The target is a type II toxin-antitoxin system RelE/ParE family toxin from Betaproteobacteria.

Target sequence: MNLVVEAQAQAELNDARDYYLEHASANIARAFLEQFERAVNLLRMHPALGTPVSARLRKLPLRRFPYWLIYRLHGETLSILAVAHQRRRPGYWSRWR

Starting nanobody, numbered sequentially along the chain: QVQLVESGGGLVQVGGSLRLSCVVSGSISGSNWYGWYRQAPGKRREMVADILTLGITSYAGSVKGRFTISRDNAKKTSYLQMNNVKPEDTGVYYCRLLDSDDYWGQGTQVTVSS

A model of the two together, with the target as the first chain:
């Protein structure tokens, strides 16, 4: 199964990491990235685990951190489309097909 | 005390290959993240590639398909394999480790010549 972290998700992941580095600590930023990686590996094994948000999109919450992974499976490719803070409005990713 | 030492930089011809290494000394956790960044003269430092503990990688669009980041956890080392290098790849390359703190290496120069 191929993994693609889309450009927006990559930017959001990096922004969240830098946020925790600046406002908390390196350990908390590292823990955030660890939870992201564990969530992605879980989806590689169980891609239907997340809650459907459209015909092709699902969301999975990160443990311990207030973020959704927005993802889809197409063929053999798992695509991470967004790493969205849960307090953000869902409008921008909910319209993706 | 954690220190990062980059090596493998130097002069390389356009279309050639170069492998950078970043060796970590000192005690680190089992869960961390390596990044490779670069800075050309007069430009801001930019991300090139990163790799999480369990091997999830990301790449800047300008290097995707040409560069490969990897890590050897037993040796506490990260590698950046640079293939099909271009003049815009010239710059100082920095290793970054996010562990108990945010650590940076001192950098290694890569110069791509025609």
């Amino acid at each position: 199964m191929n993994l693609v972290v889309e450009a927006q998700a990559q930017a959001e992941l990096n922004d969240a990491r830098d946020y925790y580095l600046e406002h908390a600590s390196a350990n908390i930023a590292r823990a955030f990235l660890e939870q992201f990686e564990r969530a992605v590996n879980l989806l590689r094994m169980h891609p239907a685990l997340g809650t459907p948000v459209s015909a092709r999109l699902r969301k999975l919450p990160l443990r311990r951190f207030p973020y959704w992974l927005i993802y889809r499976l197409h063929g053999e490719t798992l695509s991470i489309l967004a790493v969205a803070h849960q307090r953000r409005r869902p409008g921008y990713w909910s319209r993706w097909r | 005390q954690v220190q990062l030492v980059e090596s493998g930089g130097g002069l390389v011809q356009v279309g050639g290959s170069l492998r950078l290494s970043c060796v970590v000394s000192g005690s680190i956790s089992g869960s961390n993240w390596y990044g490779w960044y670069r800075q050309a003269p007069g430009k801001r430092r930019e991300m090139v590639a990163d790799i999480l503990t369990l091997g999830i990688t990301s790449y800047a669009g300008s290097v995707k398909g040409r560069f490969t980041i990897s890590r050897d956890n037993a040796k506490k080392t990260s590698y950046l394999q640079m293939n099909n290098v271009k003049p815009e790849d010239t710059g100082v390359y920095y290793c970054r480790l996010l562990d108990s703190d945010d650590y940076w290496g001192q950098g290694t120069q890569v110069t791509v010549s025609s």

All structures and binding outcomes here are computational predictions, and none has been measured.

The first variant carries L52N and T53R in the binder's CDR2, and it ranks far below the starting design, which remains the template. L52 rests against target L33, F36 and E37, whereas N52 only grazes that surface. R53 forms a salt bridge with target E37 in place of a backbone hydrogen bond. The new charge pair probably cannot repay the lost hydrophobic packing, although neither mutation is tested alone.

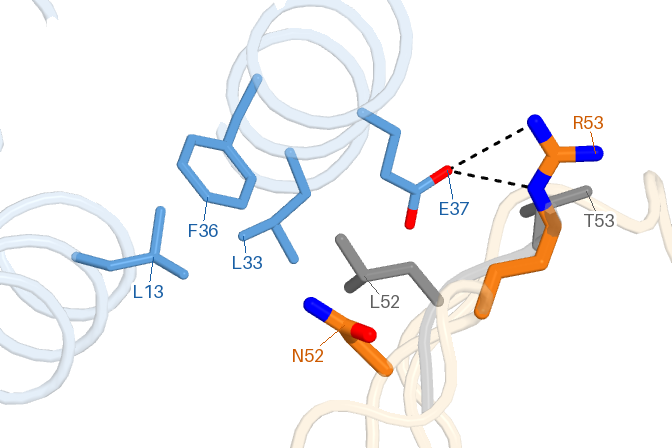
L52N and T53R beside target L13, L33, F36 and E37, with old side chains gray, new ones orange and target residues blue. Here and below, any dashes link polar atoms that lie close in one sampled model; the text counts only contacts that most of the models share.

Combining S29F, S58R and Y59F leaves predicted affinity about the same. F29 lies against target R30, and F59 makes no lasting contact. R58 leaves target Q10 for N14 and a salt bridge with D18, but also approaches the positive R17. The pose shifts and binder L52 changes partners, so gains and losses may cancel. The template is unchanged.

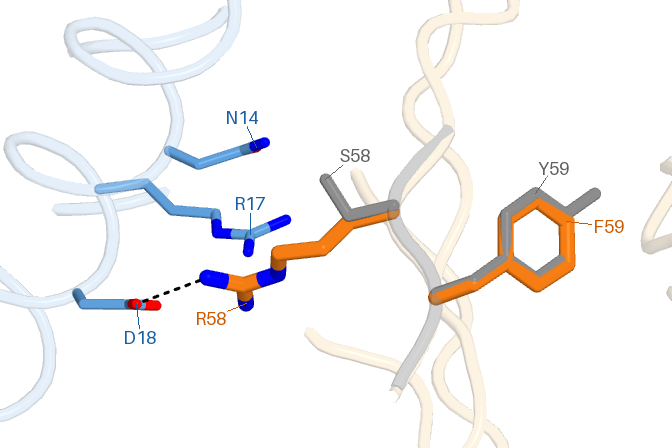
S58R and Y59F near target N14, R17 and D18, with the old binder overlaid on the new pose.

The variant with I56L and D101Y ranks level with the template and is not adopted. L56 trades target V40 for F36 and adds a backbone hydrogen bond to E37, while binder L52 loses its hold on F36. This looks like a redistribution of packing. In CDR3, residue 101 only brushes target A26 with either side chain.

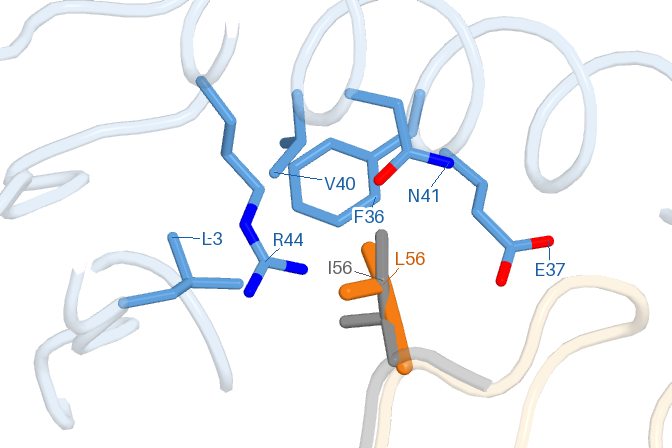
I56L among target L3, F36, E37 and V40.

Together, S31E and L54N are expected to reduce affinity, and both are dropped. In CDR1, E31 keeps the backbone hydrogen bond to target R30 but brings a carboxylate close to target E34 and E37. N54 adds a hydrogen bond to target N41, while binder I56 loses its packing against E37. Charge repulsion is a plausible cause, though the change at 54 may contribute.

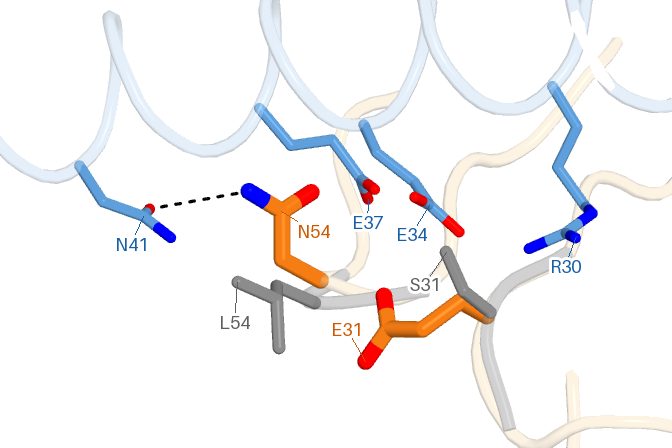
S31E and L54N with target R30, E34, E37 and N41.

G55N alone makes little difference to the ranking. The glycine backbone hydrogen-bonds to target E37, while asparagine makes only marginal contact. That bond appears dispensable, perhaps because neighboring CDR2 backbone groups still hold the same glutamate. The template keeps G55.

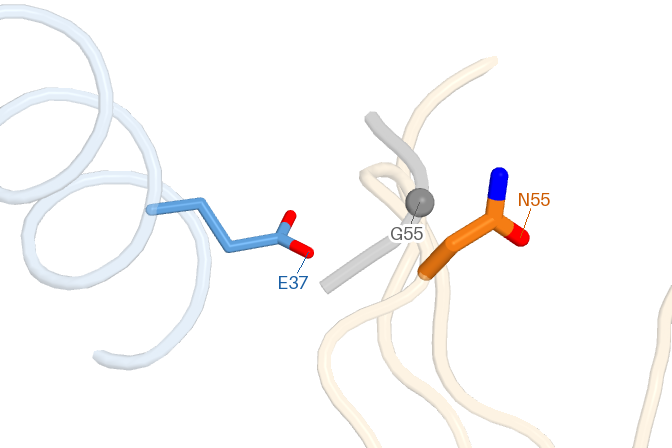
G55N next to target E37.

L54V gives a poorer predicted binder and is set aside. Valine retains both the packing and the backbone hydrogen bond with target E37, but binder I56 no longer packs against E37, and binder S31 loses its bond to target R30. A β-branched side chain restricts the backbone, which may disturb how this loop settles.

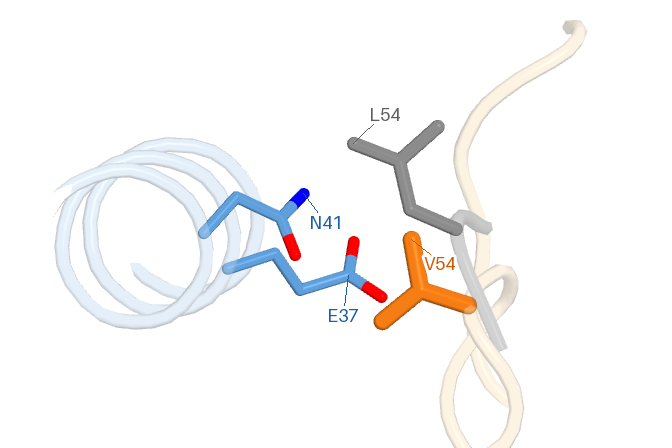
L54V beside target E37 and N41.

With D50H and I56M, the variant ranks much lower than the template. M56 adds contact with target F36, but binder L52 loses both L33 and F36. H50, like the aspartate, lies at the edge of contact with target N14 and R17. Removing a negative charge near R17 could be costly, as could disturbing L52. Neither mutation is kept.

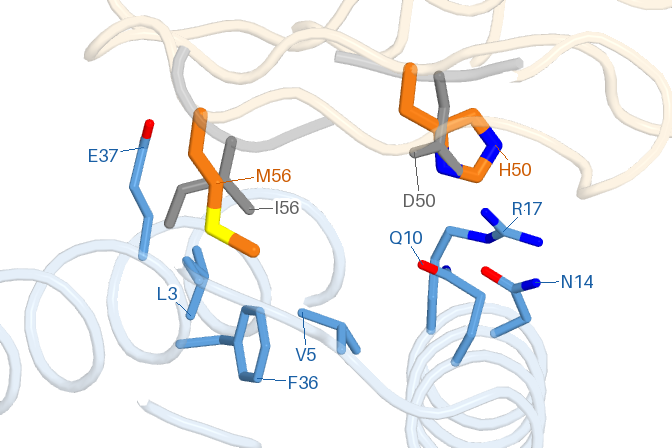
D50H and I56M with target residues including L3, N14, R17, F36 and E37.

The combination of N32Y, G55Y and D99E is expected to reduce affinity sharply and is discarded. In the template, N32 skims target R30, while the backbones of G55 and D99 bond to target E37 and R30, respectively. The variant cannot be placed reliably on the target, so its contacts offer no explanation.

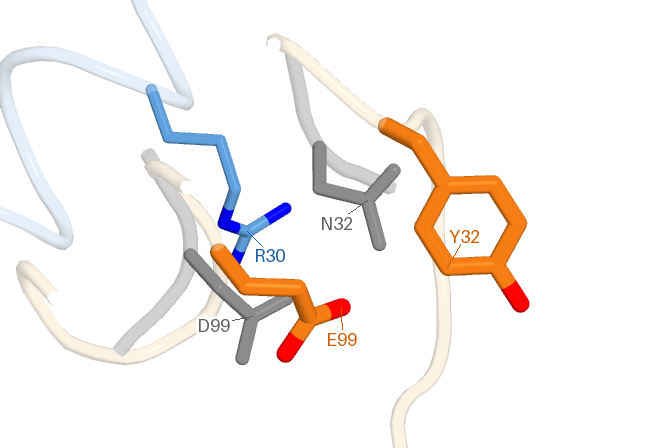
N32Y and D99E near target R30.

L54F with R96L yields a far poorer predicted binder, and the template stands. Replacing R96 removes a positive charge near target R17, which might seem helpful, while F54 adds bulk where the loop meets target E37. No dependable binding pose emerges, and the effects of the two mutations cannot be separated.

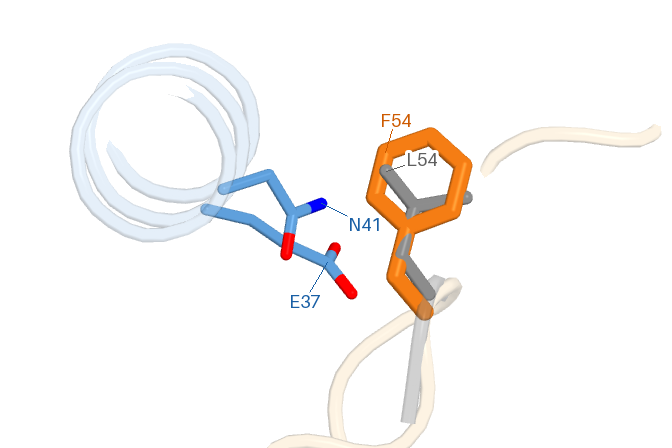
L54F beside target E37 and N41.

A variant bearing S29D, T53N and D102E ranks lower and is not retained. D29 gains a salt bridge with target R30, and N53 preserves the backbone bond to target E37. E102, however, largely loses the contact that aspartate makes with target L21. That loss may matter, and the added salt bridge does not rescue the combination.

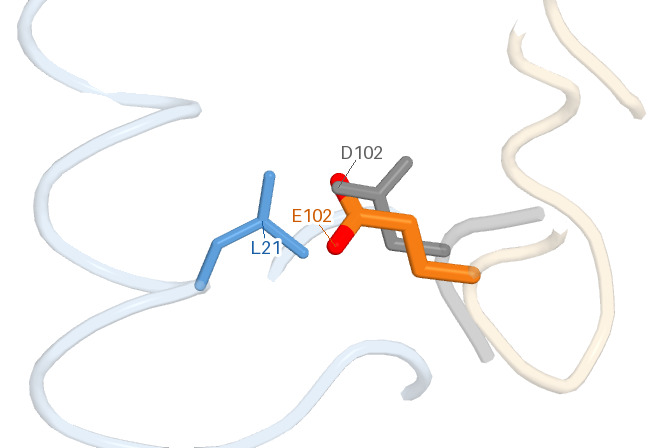
D102E next to target L21.

The single mutation L54G is expected to enhance affinity, and this variant becomes the template. Glycine gives up side-chain packing against target E37 but keeps its backbone hydrogen bond, while binder T53 loses its own bond to E37. These contacts alone do not explain the gain. Since valine ranks below leucine and glycine above it, a reasonable inference is that the loop benefits more from backbone freedom here than from a side chain.

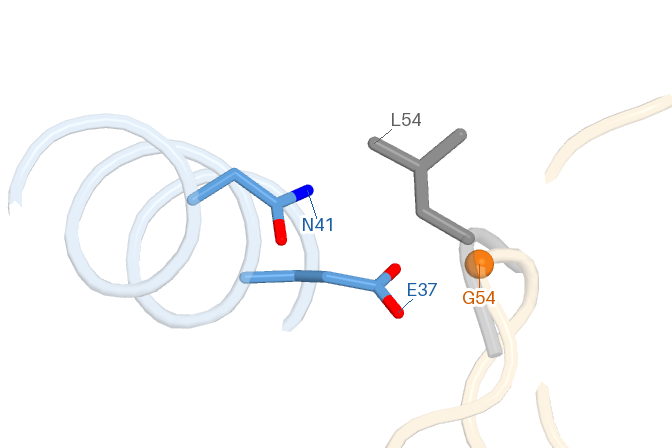
L54G beside target E37 and N41.

On this template, D99L ranks far lower, so D99 stays. The backbone hydrogen bond to target R30 survives, but binder S29 loses its hydrogen bond to the same arginine. The likely lesson is electrostatic: aspartate complements the positive charge of R30, whereas leucine puts a nonpolar group beside it.

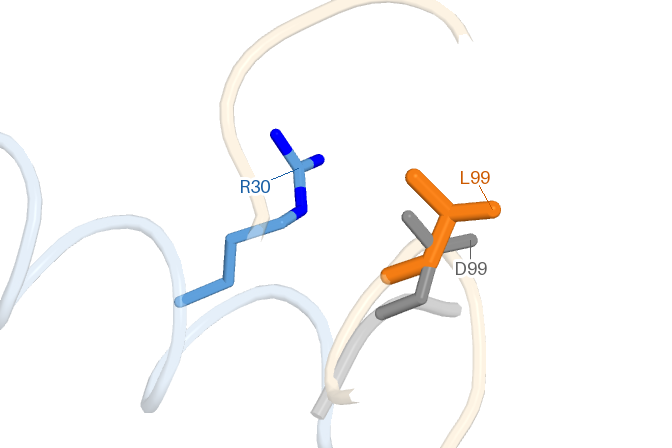
D99L next to target R30.

Pairing I56L with S58L produces a better predicted binder, and both mutations enter the template. L56 exchanges target L3 for F36, keeps E37 and V40, and adds a backbone bond to E37. L58 reaches target V5 as well as Q10. Elsewhere, binder Y59 gains a backbone bond to target Q10 and binder D99 a salt bridge with R30, although binder S31 and L52 lose some packing. Because I56L was part of an earlier neutral variant, the added hydrophobic contact at 58 is an attractive explanation, but the backgrounds differ and the credit belongs to the pair.

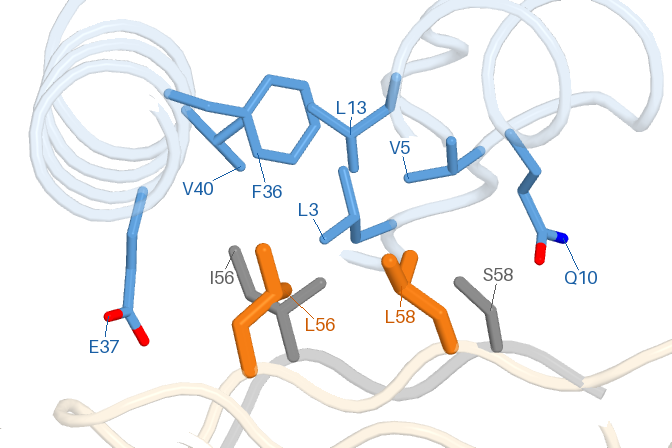
I56L and S58L with target L3, V5, Q10, F36, E37 and V40.

L98F is expected to reduce affinity greatly and is rejected. L98 nestles among target R17, A26, A29 and R30. Phenylalanine picks up L21 but loses R17 and A26, and the links from binder S29 and the D99 carboxylate to target R30 disappear. The larger, rigid ring seems to fit this site poorly and to unsettle the polar contacts nearby.

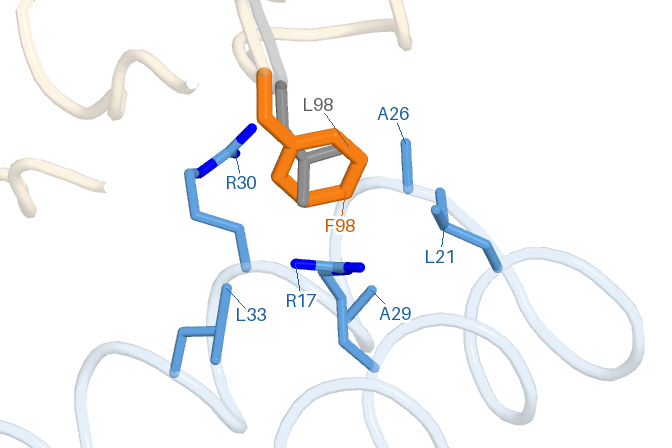
L98F among target R17, L21, A26, A29 and R30.

Introducing L52Y, L56W and R96D drops the variant far below the template, which is kept. The two leucines normally cover target F36, E37 and V40 between them, and R96 forms a salt bridge with target D18 despite lying near R17. The prediction settles on no trustworthy pose. Aromatic crowding and charge reversal beside D18 are both possible causes.

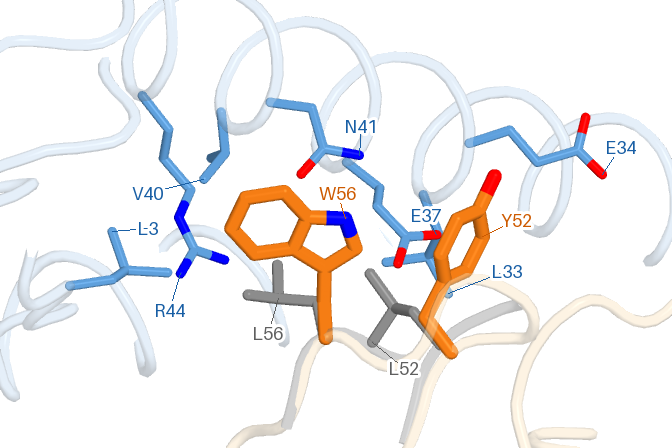
L52Y and L56W near target L3, L33, E37 and V40, with the variant overlaid on the earlier design's pose.

The variant with W33V, T53S and S100D ranks higher and becomes the template. V33 keeps the tryptophan's contact with target L33 but gives up R17. S53 lacks the backbone bond that T53 makes to target E37 in the preceding template, and residue 100 remains on the fringe of target A26 and N27. Binder L58 gains target F36, while the bonds from binder Y59 to Q10 and binder R96 to D18 are lost. A smaller residue at 33 may let the surfaces fit differently, but the contacts do not clearly account for the gain, and no mutation is isolated.

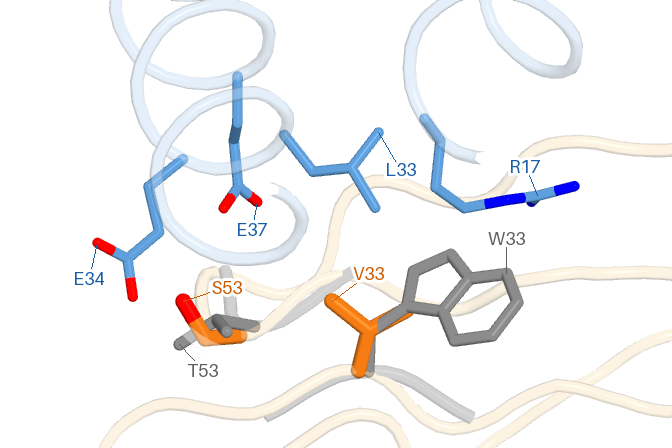
W33V and T53S with target R17, L33, E34 and E37.

V33A plus L56M makes a much poorer predicted binder and is not carried forward. Alanine no longer holds target L33. The binder takes a different pose, with M56 lying against target L13, L33, F36 and E37 and leaving V40. Alanine may be too short to anchor CDR1, although both variants containing M56 fare badly, so methionine is also suspect.

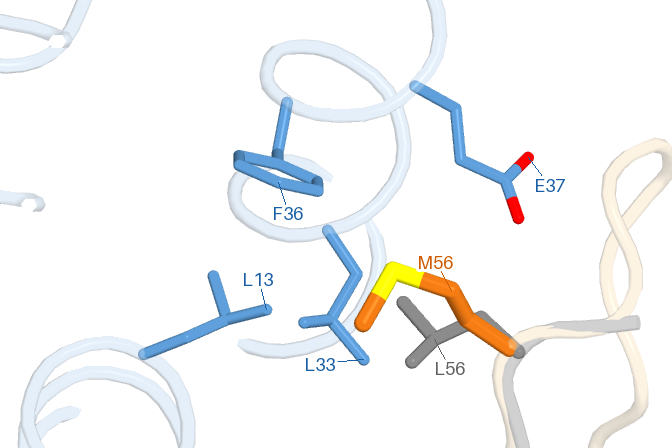
L56M near target L13, L33, F36 and E37, with the old binder overlaid on the new pose.

L52Y, L56Y and L58T together are expected to reduce affinity, leaving the template as it is. Y52 keeps target L33 and E37. Y56 loses target V40 but reaches L3 and V5 and hydrogen-bonds to Q10, while T58 gives up V5 and F36 for Q10. The tyrosine's wider reach may not compensate for the hydrophobic fit of the leucines.

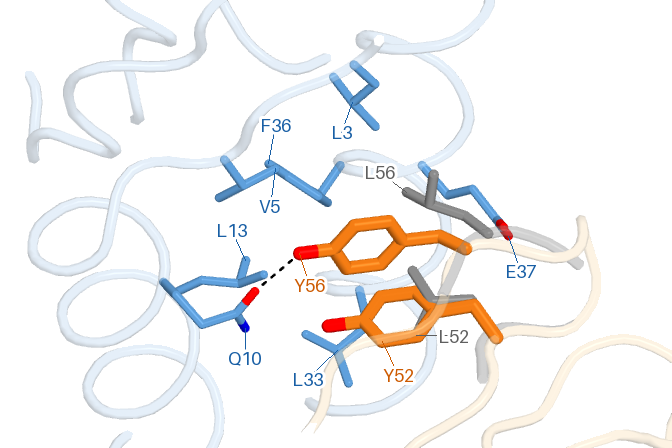
L52Y and L56Y with target L3, V5, Q10, L33, F36 and E37.

The best design overall carries W33V, T53S, L54G, I56L, S58L and S100D. It ranks far above the starting nanobody, and its interface is predicted with confidence.

Final sequence: QVQLVESGGGLVQVGGSLRLSCVVSGSISGSNVYGWYRQAPGKRREMVADILSGGLTLYAGSVKGRFTISRDNAKKTSYLQMNNVKPEDTGVYYCRLLDDDDYWGQGTQVTVSS

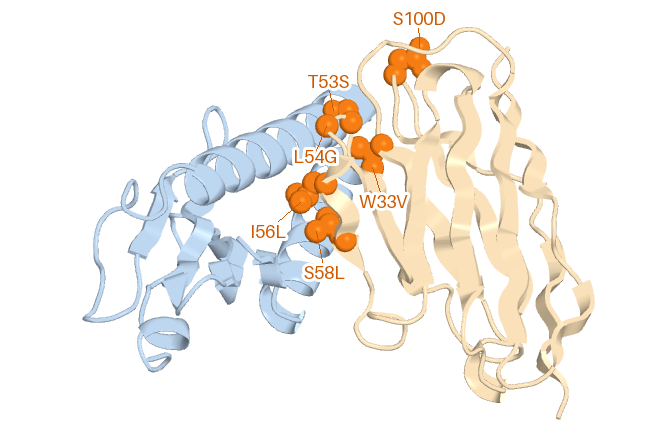
The final complex, with the target pale blue, the binder pale orange and side chains that differ from the start as orange spheres.

The predictions favor a binder that covers the target's hydrophobic patch at V5, L33, F36 and V40 with medium-sized aliphatic side chains: valine at 33 and leucine at 52, 56 and 58. Target E37 is held by the binder's backbone at 54 to 56, with glycine preferred at 54. In CDR3, leucine at 98 fits among target R17, L21, A26, A29 and R30, and binder D102 also rests against L21. Polar residues meet the target's arginines, with binder S29, S31 and D99 engaging R30, and binder Y37 and D50 engaging R17.

Single mutations give the firmest warnings, with lower predicted affinity for valine at 54, phenylalanine at 98 and leucine in place of aspartate at 99. Combined mutations argue more tentatively against asparagine at 52, alanine at 33, methionine at 56, large aromatics at 52 and 56, and an acidic residue at 31 facing target E34 and E37. Against this target, an extra salt bridge or a bigger side chain is no assurance of a better predicted binder.